# Interface variants of a minibinder against an ArsR family transcriptional regulator

A phenylalanine near the C-terminus of the target, an ArsR family transcriptional regulator, formed the hub of the site, with side chains from two helices of a 94-residue minibinder gathered around it. All structures and binding outcomes described here were computed, not measured.

Target sequence: MTGKESDSKSLMKRQTTGEDRVRMTARQLSEPRTVNWIASEADWSHEPTKRVLERLVDDGILHRDESGTHTTYYPDYRRQAIQEAMRLRDSEHTVEELTDRLAEMKTQIRDWEGEFGVESPNQLRGTLADESLDADEEDRRREIAREWEHLQRRIQIVGFAIREWDFLAPTTEPAEANS

Starting binder sequence: SEEELNEALKQEARIVFEHLQLAMRAFLEIFGGNDEDFEAFEEFLEKFSEVKDIEDEAMESTGEELKEKLEELKEKAGELKEEIEEFIEEKKSQ

Modelled complex:
């Protein structure tokens, strides 16, 4: 029973249902995954995992992509963005702190626009057609284009949290540990 | 005093708005990813913005104007709160 941290996690898995583990795994996906991948992550067998995933699709919690060789599942990213904005609101951040963070992200984008003479990550990728770039510079620009897209998403989420600060207000129920 | 009455009315407005905020948060906690939920989200967000404008106007008012804004706030916030609570109840029954 005793040993390393894996024993505690093993015991915890025995105290949760496979359905609970699948639900948690699926809600935390950052990219589309197959039934086999999700089942392995949830430590559960394929068929009951698939049944839970299909129920989550029916409930609108997950989307199913059948366009490739294997069916994949992914959460609704719009819902994830809203949930992420709620976490920002809950984290004791102030509007001023989020506004400062927003300004820093926009400054980084302006710096990239200035460095490369472009207006978007797609235009930055367009510069890779220039045969005078060496491989290291191509790799650097691909990485920056990916970071730029990520930063654009973060700017939207932080901006939403600032604009809708009152709409996103956390609960203050007295039954919580805050009184 | 008139100042004490104004402040009491403004506090009542804040409480009314806070009750709406609690209902809104409960909706966001059960919010799913289907199109019906997003239609409700867009509707509630728009109506919430309208109610927030009324609260803001109340906070900048006194006397009879404040009483009128408070009554408008109670009506609009109450209607939206009921819509939200009905959606939540219906969703929990599914």
């Amino acid at each position: 029973m005793t040993g390393k941290e894996s024993d505690s996690k093993s015991l915890m898995k025995r105290q949760t249902t496979g359905e609970d583990r699948v639900r948690m795994t699926a809600r935390q996906l950052s990219e589309p995954r197959t039934v086999n991948w999700i089942a392995s992550e949830a430590d559960w067998s394929h068929e009951p995992t698939k049944r839970v995933l299909e129920r989550l699709v029916d409930d609108g919690i997950l989307h199913r992509d059948e366009s490739g060789t294997h069916t994949t599942y992914y959460p609704d990213y719009r819902r994830q963005a809203i949930q992420e904005a709620m976490r920002l609101r809950d984290s004791e951040h102030t509007v001023e702190e989020l506004t400062d963070r927003l300004a820093e992200m926009k400054t980084q984008i302006r710096d990239w626009e200035g460095e490369f003479g472009v207006e978007s990550p797609n235009q930055l990728r367009g510069t890779l057609a220039d045969e005078s770039l060496d491989a290291d510079e191509e790799d650097r620009r691909r990485e920056i284009a990916r970071e730029w897209e990520h930063l654009q998403r973060r700017i939207q989420i932080v901006g939403f949290a600032i604009r809708e600060w009152d709409f996103l207000a956390p609960t203050t129920e007295p039954a919580e540990a805050n009184s | 005093s008139e100042e004490e009455l104004n402040e009491a009315l403004k506090q009542e407005a804040r409480i009314v708005f806070e009750h709406l905020q609690l209902a809104m948060r409960a909706f966001l906690e059960i919010f799913g990813g289907n199109d019906e939920d997003f239609e409700a989200f867009e509707e509630f967000l728009e109506k919430f913005s309208e109610v927030k404008d009324i609260e803001d106007e109340a906070m900048e008012s006194t006397g009879e104007e404040l009483k009128e804004k408070l009554e408008e706030l109670k009506e609009k916030a109450g209607e939206l709160k009921e819509e939200i609570e009905e959606f939540i109840e219906e969703k929990k029954s599914q």

This residue, target F167, belonged to a hydrophobic surface with I82, M86 and F160, accompanied by the charged target residues D76, R78, R79, D90 and D166. Each variant changed binder residues in the incumbent, the best design up to that point.

## 1. R25F + K52N

In the starting binder, R25 formed a salt bridge with target D90, hydrogen-bonded to the L168 backbone and lay against M86 and T171. Binder K52 paired with target D166. The R25F + K52N variant was predicted to be far less able to bind and was dropped. No reliable complex emerged, plausibly because both salt bridges were removed at once.

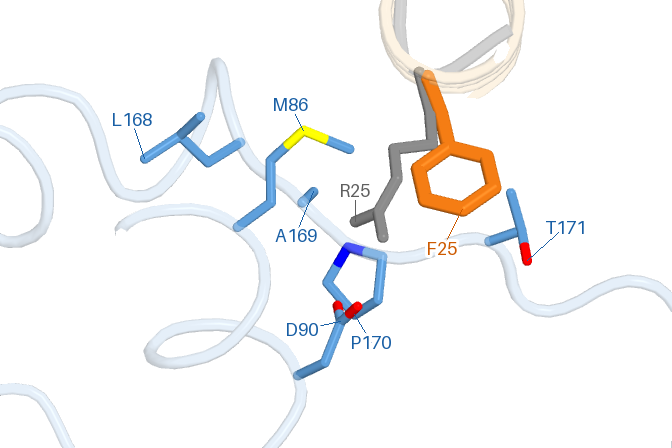
R25F is overlaid on the incumbent's pose near target M86, D90, L168 and T171, with the old side chain gray, the new one orange and target residues blue. Only one of the repeated predictions is pictured each time, with dashes for its possible hydrogen bonds; the discussion ignores those that don't recur across predictions.

## 2. F38M + F41Y + L45F

Along binder helix 2, F38 touched target D76, R78 and R79; F41 touched target I82, F160 and F167; and L45 touched target E164 and F167. Introduced together, the changes produced a large loss in computed binding and were rejected. The binder could not be placed with confidence. Extra bulk at positions 41 and 45 may have crowded the hydrophobic surface.

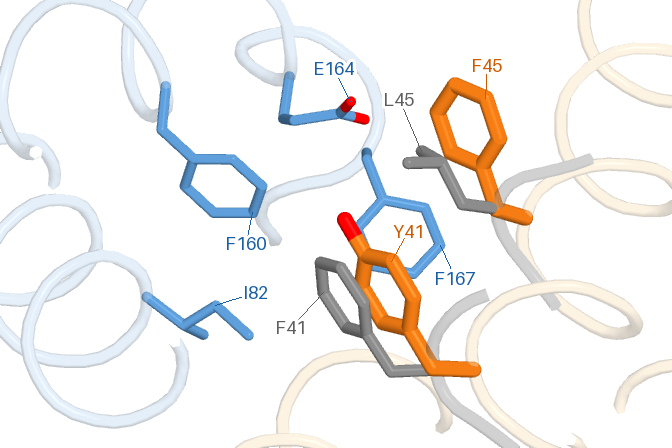
F41Y and L45F are shown with target I82, F160, E164 and F167.

## 3. M24N

Binder M24, in helix 1, rested against target F167. Grafting M24N onto the incumbent improved its predicted grip, and the change was carried forward. N24 kept that contact and added a hydrogen bond to the F167 backbone, while binder L28 gained packing against target L168. The short amide probably helped by satisfying a main-chain polar group that methionine had left unpartnered.

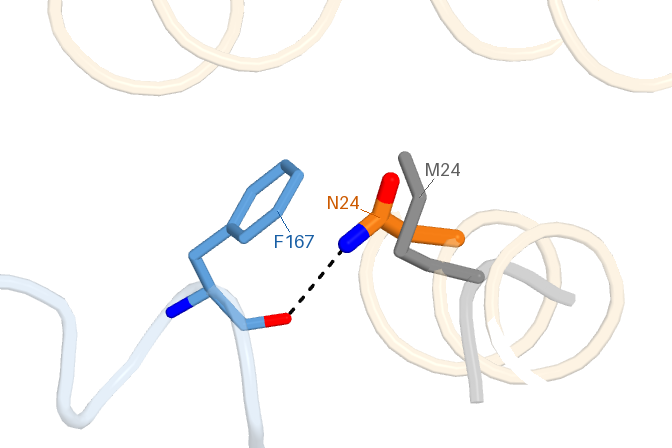
M24N is shown beside target F167.

## 4. L22M + K52G

Binder L22, in helix 1, contacted target T171, while K52, in helix 2, packed and paired with target D166. This variant was expected to bind much more weakly and was discarded. Modelling gave no dependable pose. Glycine cannot form the salt bridge and tends to destabilize helices, although L22M may also have contributed.

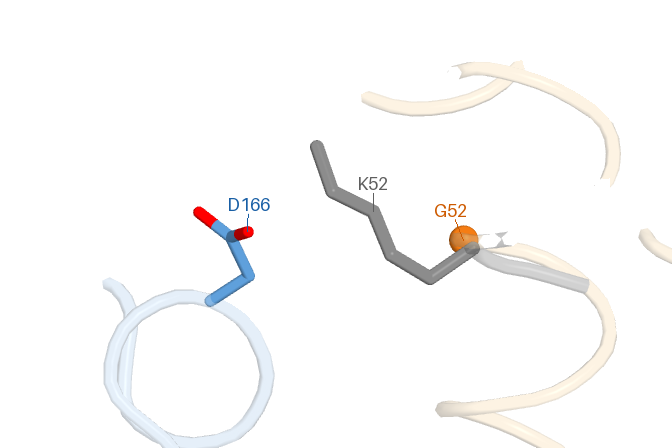
K52G is superimposed on the incumbent's pose beside target D166.

## 5. F17Y + G32Y

Binder F17, in helix 1, grazed target D166, and G32, in the interhelical loop, scarcely reached target D76 and R79. The pair produced a loss in predicted binding and was not kept. Y17 hydrogen-bonded to target D166 and Y32 lay on target Q83 and M86, but the binder shifted. Its R25 left target M86, its F31 stopped packing against target R79, and its E42 replaced D35 as partner to target R78. The displacement apparently outweighed the added contacts.

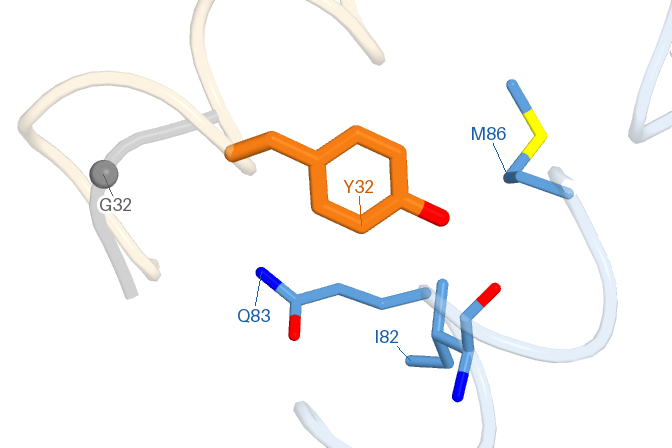
G32Y appears with target I82, Q83 and M86, with the previous binder overlaid on the new pose.

## 6. L22H + E42D

Binder L22 lay against target T171, whereas E42, in helix 2, had no persistent partner. Adding L22H + E42D tightened the modelled grip and gave a new incumbent. H22 still touched target T171, and D42 took over the salt bridge to target R78 from binder D35. Binder F38 also gained packing on target R79. The shorter acid may have held R78 more favorably, but neither change was tested alone.

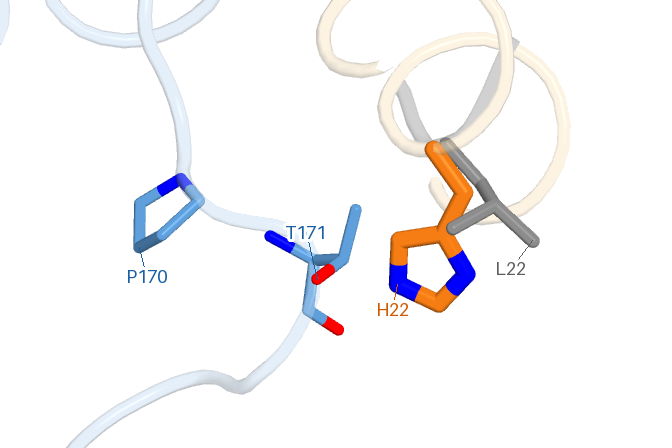
L22H is shown with target P170 and T171.

## 7. F31D

Binder loop residue F31 leaned on target R79 and I82. F31D was predicted to leave the binder far less able to bind, so the incumbent stood. The model adopted a different pose, with D31 touching target T34, H70 and T71 and hydrogen-bonding to T71. Despite the nearby arginine, the original site seemed a poor home for a carboxylate, which is costly to bury against isoleucine.

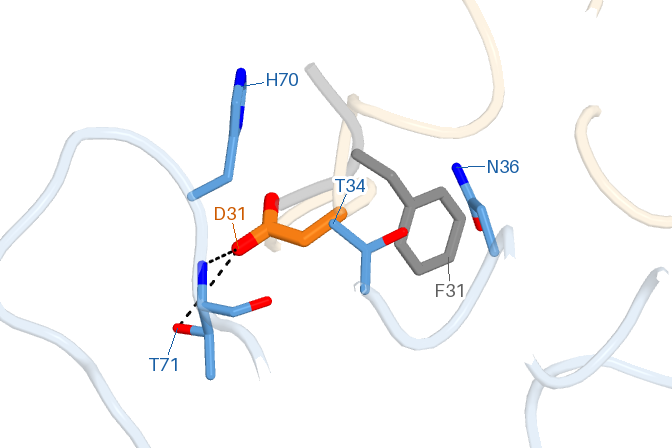
F31D appears with target T34, N36, H70 and T71, with the previous binder overlaid on the new pose.

## 8. N24H + F38Y + F48Y

Binder N24 bonded to the target F167 backbone, F38 lay along target R78 and R79, and F48, in helix 2, covered target D166 and F167. The combination produced a steep fall in computed binding and was set aside. No credible pose was obtained. Each replacement was larger and may have strained a close fit, but their effects could not be separated.

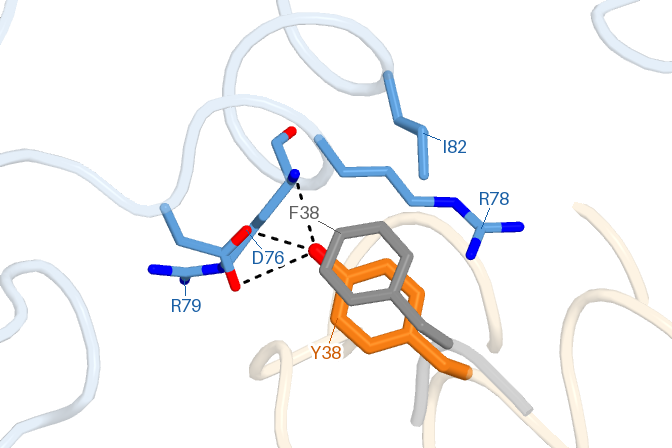
F38Y is shown among target D76, R78, R79 and I82.

## 9. F38D + F41I + K52R

Binder F38 contacted target R78 and R79; F41 spanned target I82, F160 and F167; and K52 paired with target D166. These changes loosened the predicted grip and were not retained. D38 only brushed target R78, I41 kept just target I82, and R52 touched target D166 without a salt bridge. Binder N24 also lost its hydrogen bond. New packing by binder F44 and L45 apparently failed to compensate for the missing rings and polar bonds.

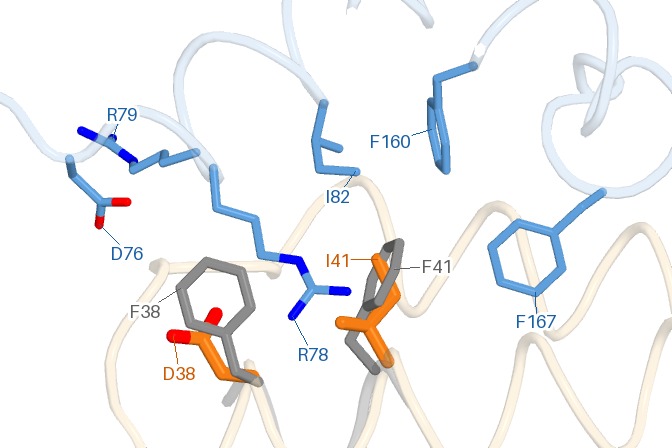
F41I and F38D are shown with target R78, R79, I82, F160 and F167.

## 10. N24F + R25W

Binder N24 and R25 hydrogen-bonded to the target backbone at F167 and L168, respectively, and R25 also engaged target M86, D90 and P170. The variant was expected to bind far more poorly and was rejected. It had no trustworthy pose. Two bulky aromatics probably could not reproduce the polar bonds of the amide and guanidinium groups.

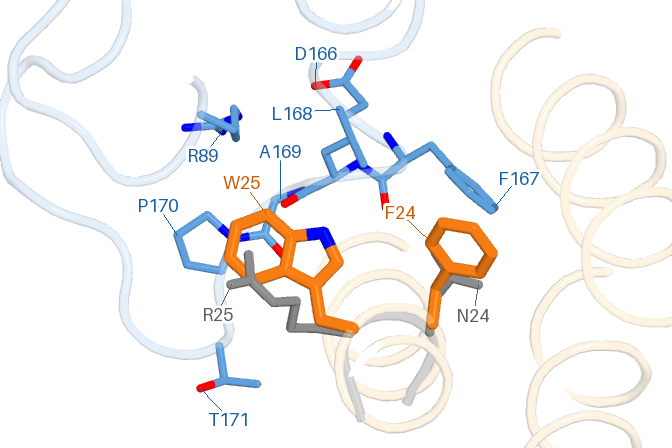
R25W and N24F are overlaid on the incumbent's pose near target R89, F167, L168 and P170.

## 11. H22T + F31L + F38W

Binder H22 touched target T171, F31 touched target R79 and I82, and F38 touched target R78 and R79. Introduced into the incumbent, the changes produced a gain in predicted binding, and all were carried forward. W38 spread across target D76, R78, R79 and I82 and hydrogen-bonded to D76. The binder backbone bonded to target R79 through L31 and to target G60 through G33, while T22 hardly reached target T171. An indole, offering both a broad face and a hydrogen-bond donor, plausibly suited this mixed surface, though its contribution was not isolated.

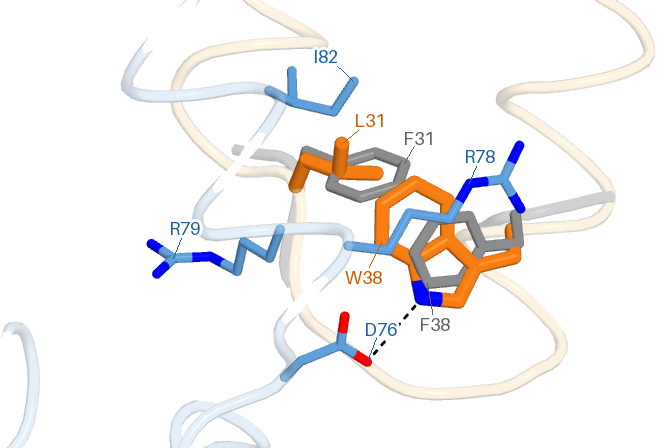
F38W and F31L are shown with target D76, R78, R79 and I82.

## 12. T22L + L31I + G33F

Binder T22 grazed target T171, while the L31 and G33 backbones bonded to target R79 and G60. Grafting in these changes weakened the modelled grip, and the incumbent remained. L22 packed against target T171, and F33 reached target G60, I61, H63, D76 and R79. However, both loop hydrogen bonds disappeared and binder W38 stopped packing on target D76, suggesting that the new ring competed with existing contacts.

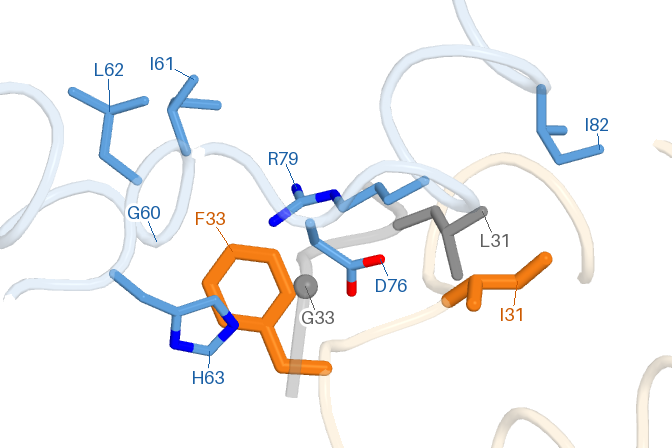
G33F and L31I are shown with target G60, I61, H63, D76 and R79.

## 13. G32I + G33K + E55Y

Binder G32 lightly touched target G60 and R79, G33 bonded to the target G60 backbone, and E55, in helix 2, made no lasting contact. The variant was predicted to bind about as well as the incumbent, which was retained. I32 packed against target I82, Q83 and M86, and its backbone bonded to R79, perhaps offsetting the bonds lost at binder positions 31 and 33. K33 only skimmed target R79, and Y55 found no steady partner.

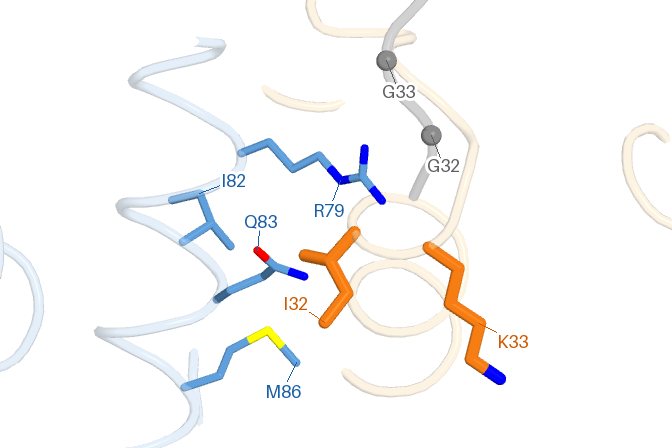
G32I and G33K appear with target R79, I82, Q83 and M86, with the previous binder overlaid on the new pose.

## 14. R25F

Binder R25 linked target D90 and the L168 backbone while resting on M86 and P170. On its own, R25F produced a large loss in computed binding and was discarded. No convincing complex was modelled. Because phenylalanine offers packing but neither charge nor a side-chain donor, the result pointed to arginine's polar bonds as an anchor.

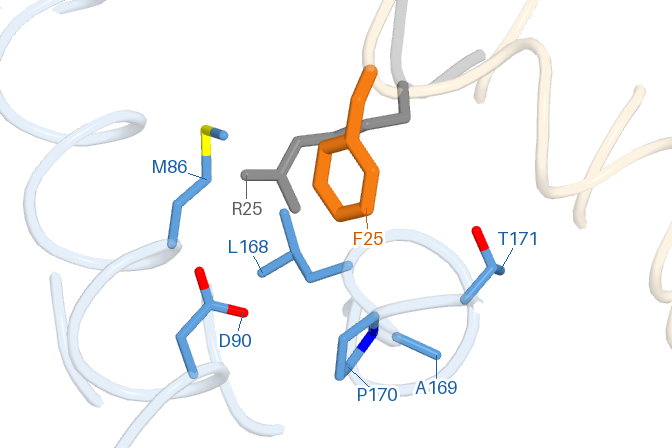
R25F is shown with target M86, D90, L168 and P170.

## 15. N24H + F41S + K52A

Binder N24 bonded to target F167, F41 lay against target I82 and F167, and K52 paired with target D166. The changes greatly loosened the predicted grip and were dropped. The binder's placement was unresolved. Losing an aromatic contact and a salt bridge while altering a hydrogen-bonding residue probably removed too much support around target F167.

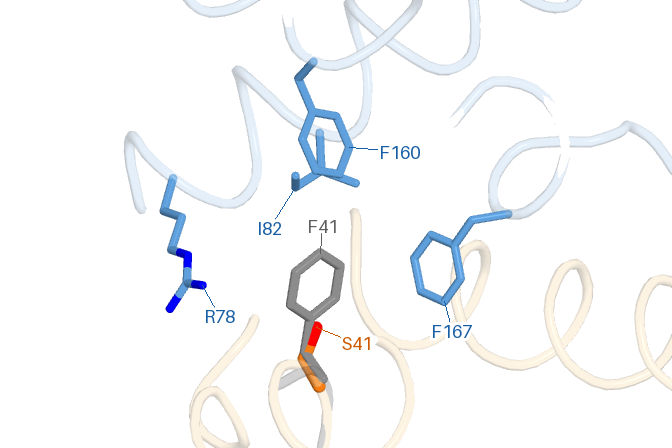
F41S is overlaid on the incumbent's pose near target R78, I82, F160 and F167.

## 16. G33F + F48W

Binder G33 bonded to the target G60 backbone, and F48 contacted target D166 and F167. The variant was expected to be much less able to bind and was not adopted. W48 kept the same partners, whereas F33 traded the bond for packing on target H63 and D76. Binder W38 lost its hold on target D76, and binder F17 lost its packing on target D166. As in variant 12, F33 may have displaced W38, although the contacts did not fully explain the larger loss.

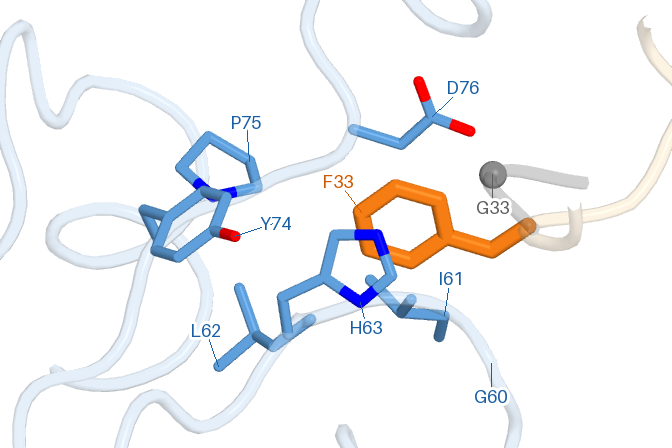
G33F is shown with target G60, H63 and D76.

## 17. I15T + L28F + F48V

In binder helix 1, I15 had no regular target contact, while L28 sat among target M86, F167 and L168. Binder F48 covered target D166 and F167. Together the changes produced a sharp drop in predicted binding and were rejected. No reliable pose was found. F28 may have been too large for its niche and V48 too short to reach the target.

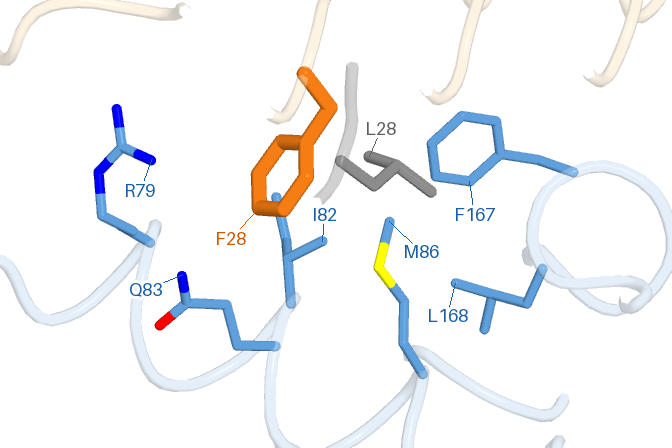
L28F is shown with target I82, M86, F167 and L168.

## The best design and the target's preferences

Variant 11 was the best design, with far stronger predicted binding than the start, from which it differed by L22T + M24N + F31L + F38W + E42D.

Final binder sequence: SEEELNEALKQEARIVFEHLQTANRAFLEILGGNDEDWEAFDEFLEKFSEVKDIEDEAMESTGEELKEKLEELKEKAGELKEEIEEFIEEKKSQ

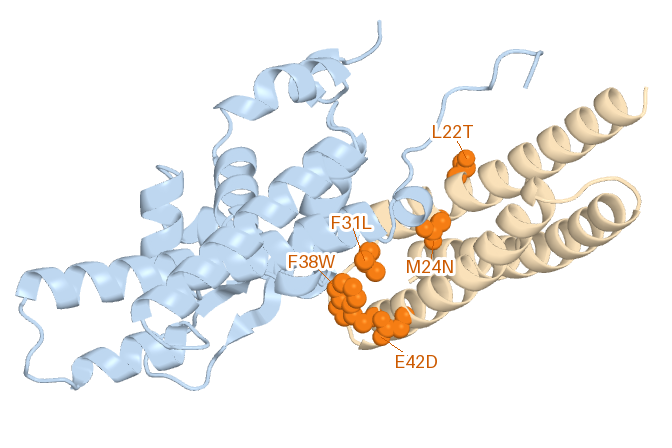
The final complex is shown with the target pale blue, the binder pale orange and side chains that differ from the start as orange spheres.

The predictions favored a binder that surrounded target F167 with hydrophobic side chains (L28, F41, L45 and F48) and secured the neighboring groups with polar ones. Single changes supported asparagine at binder position 24 for the target F167 backbone, and arginine at 25 for target D90 and L168. Combined changes supported tryptophan at 38 for the target D76 region, aspartate at 42 for target R78, and lysine at 52 for target D166.

In the binder loop, the predictions favored leucine at 31 and glycines at 32 and 33, although I32 with K33 was tolerated. They disfavored an acid at 31 and aromatics at 25. Variants with rings at 32 or 33, or with larger or smaller side chains in the hydrophobic cluster, also fared worse, though always alongside other changes.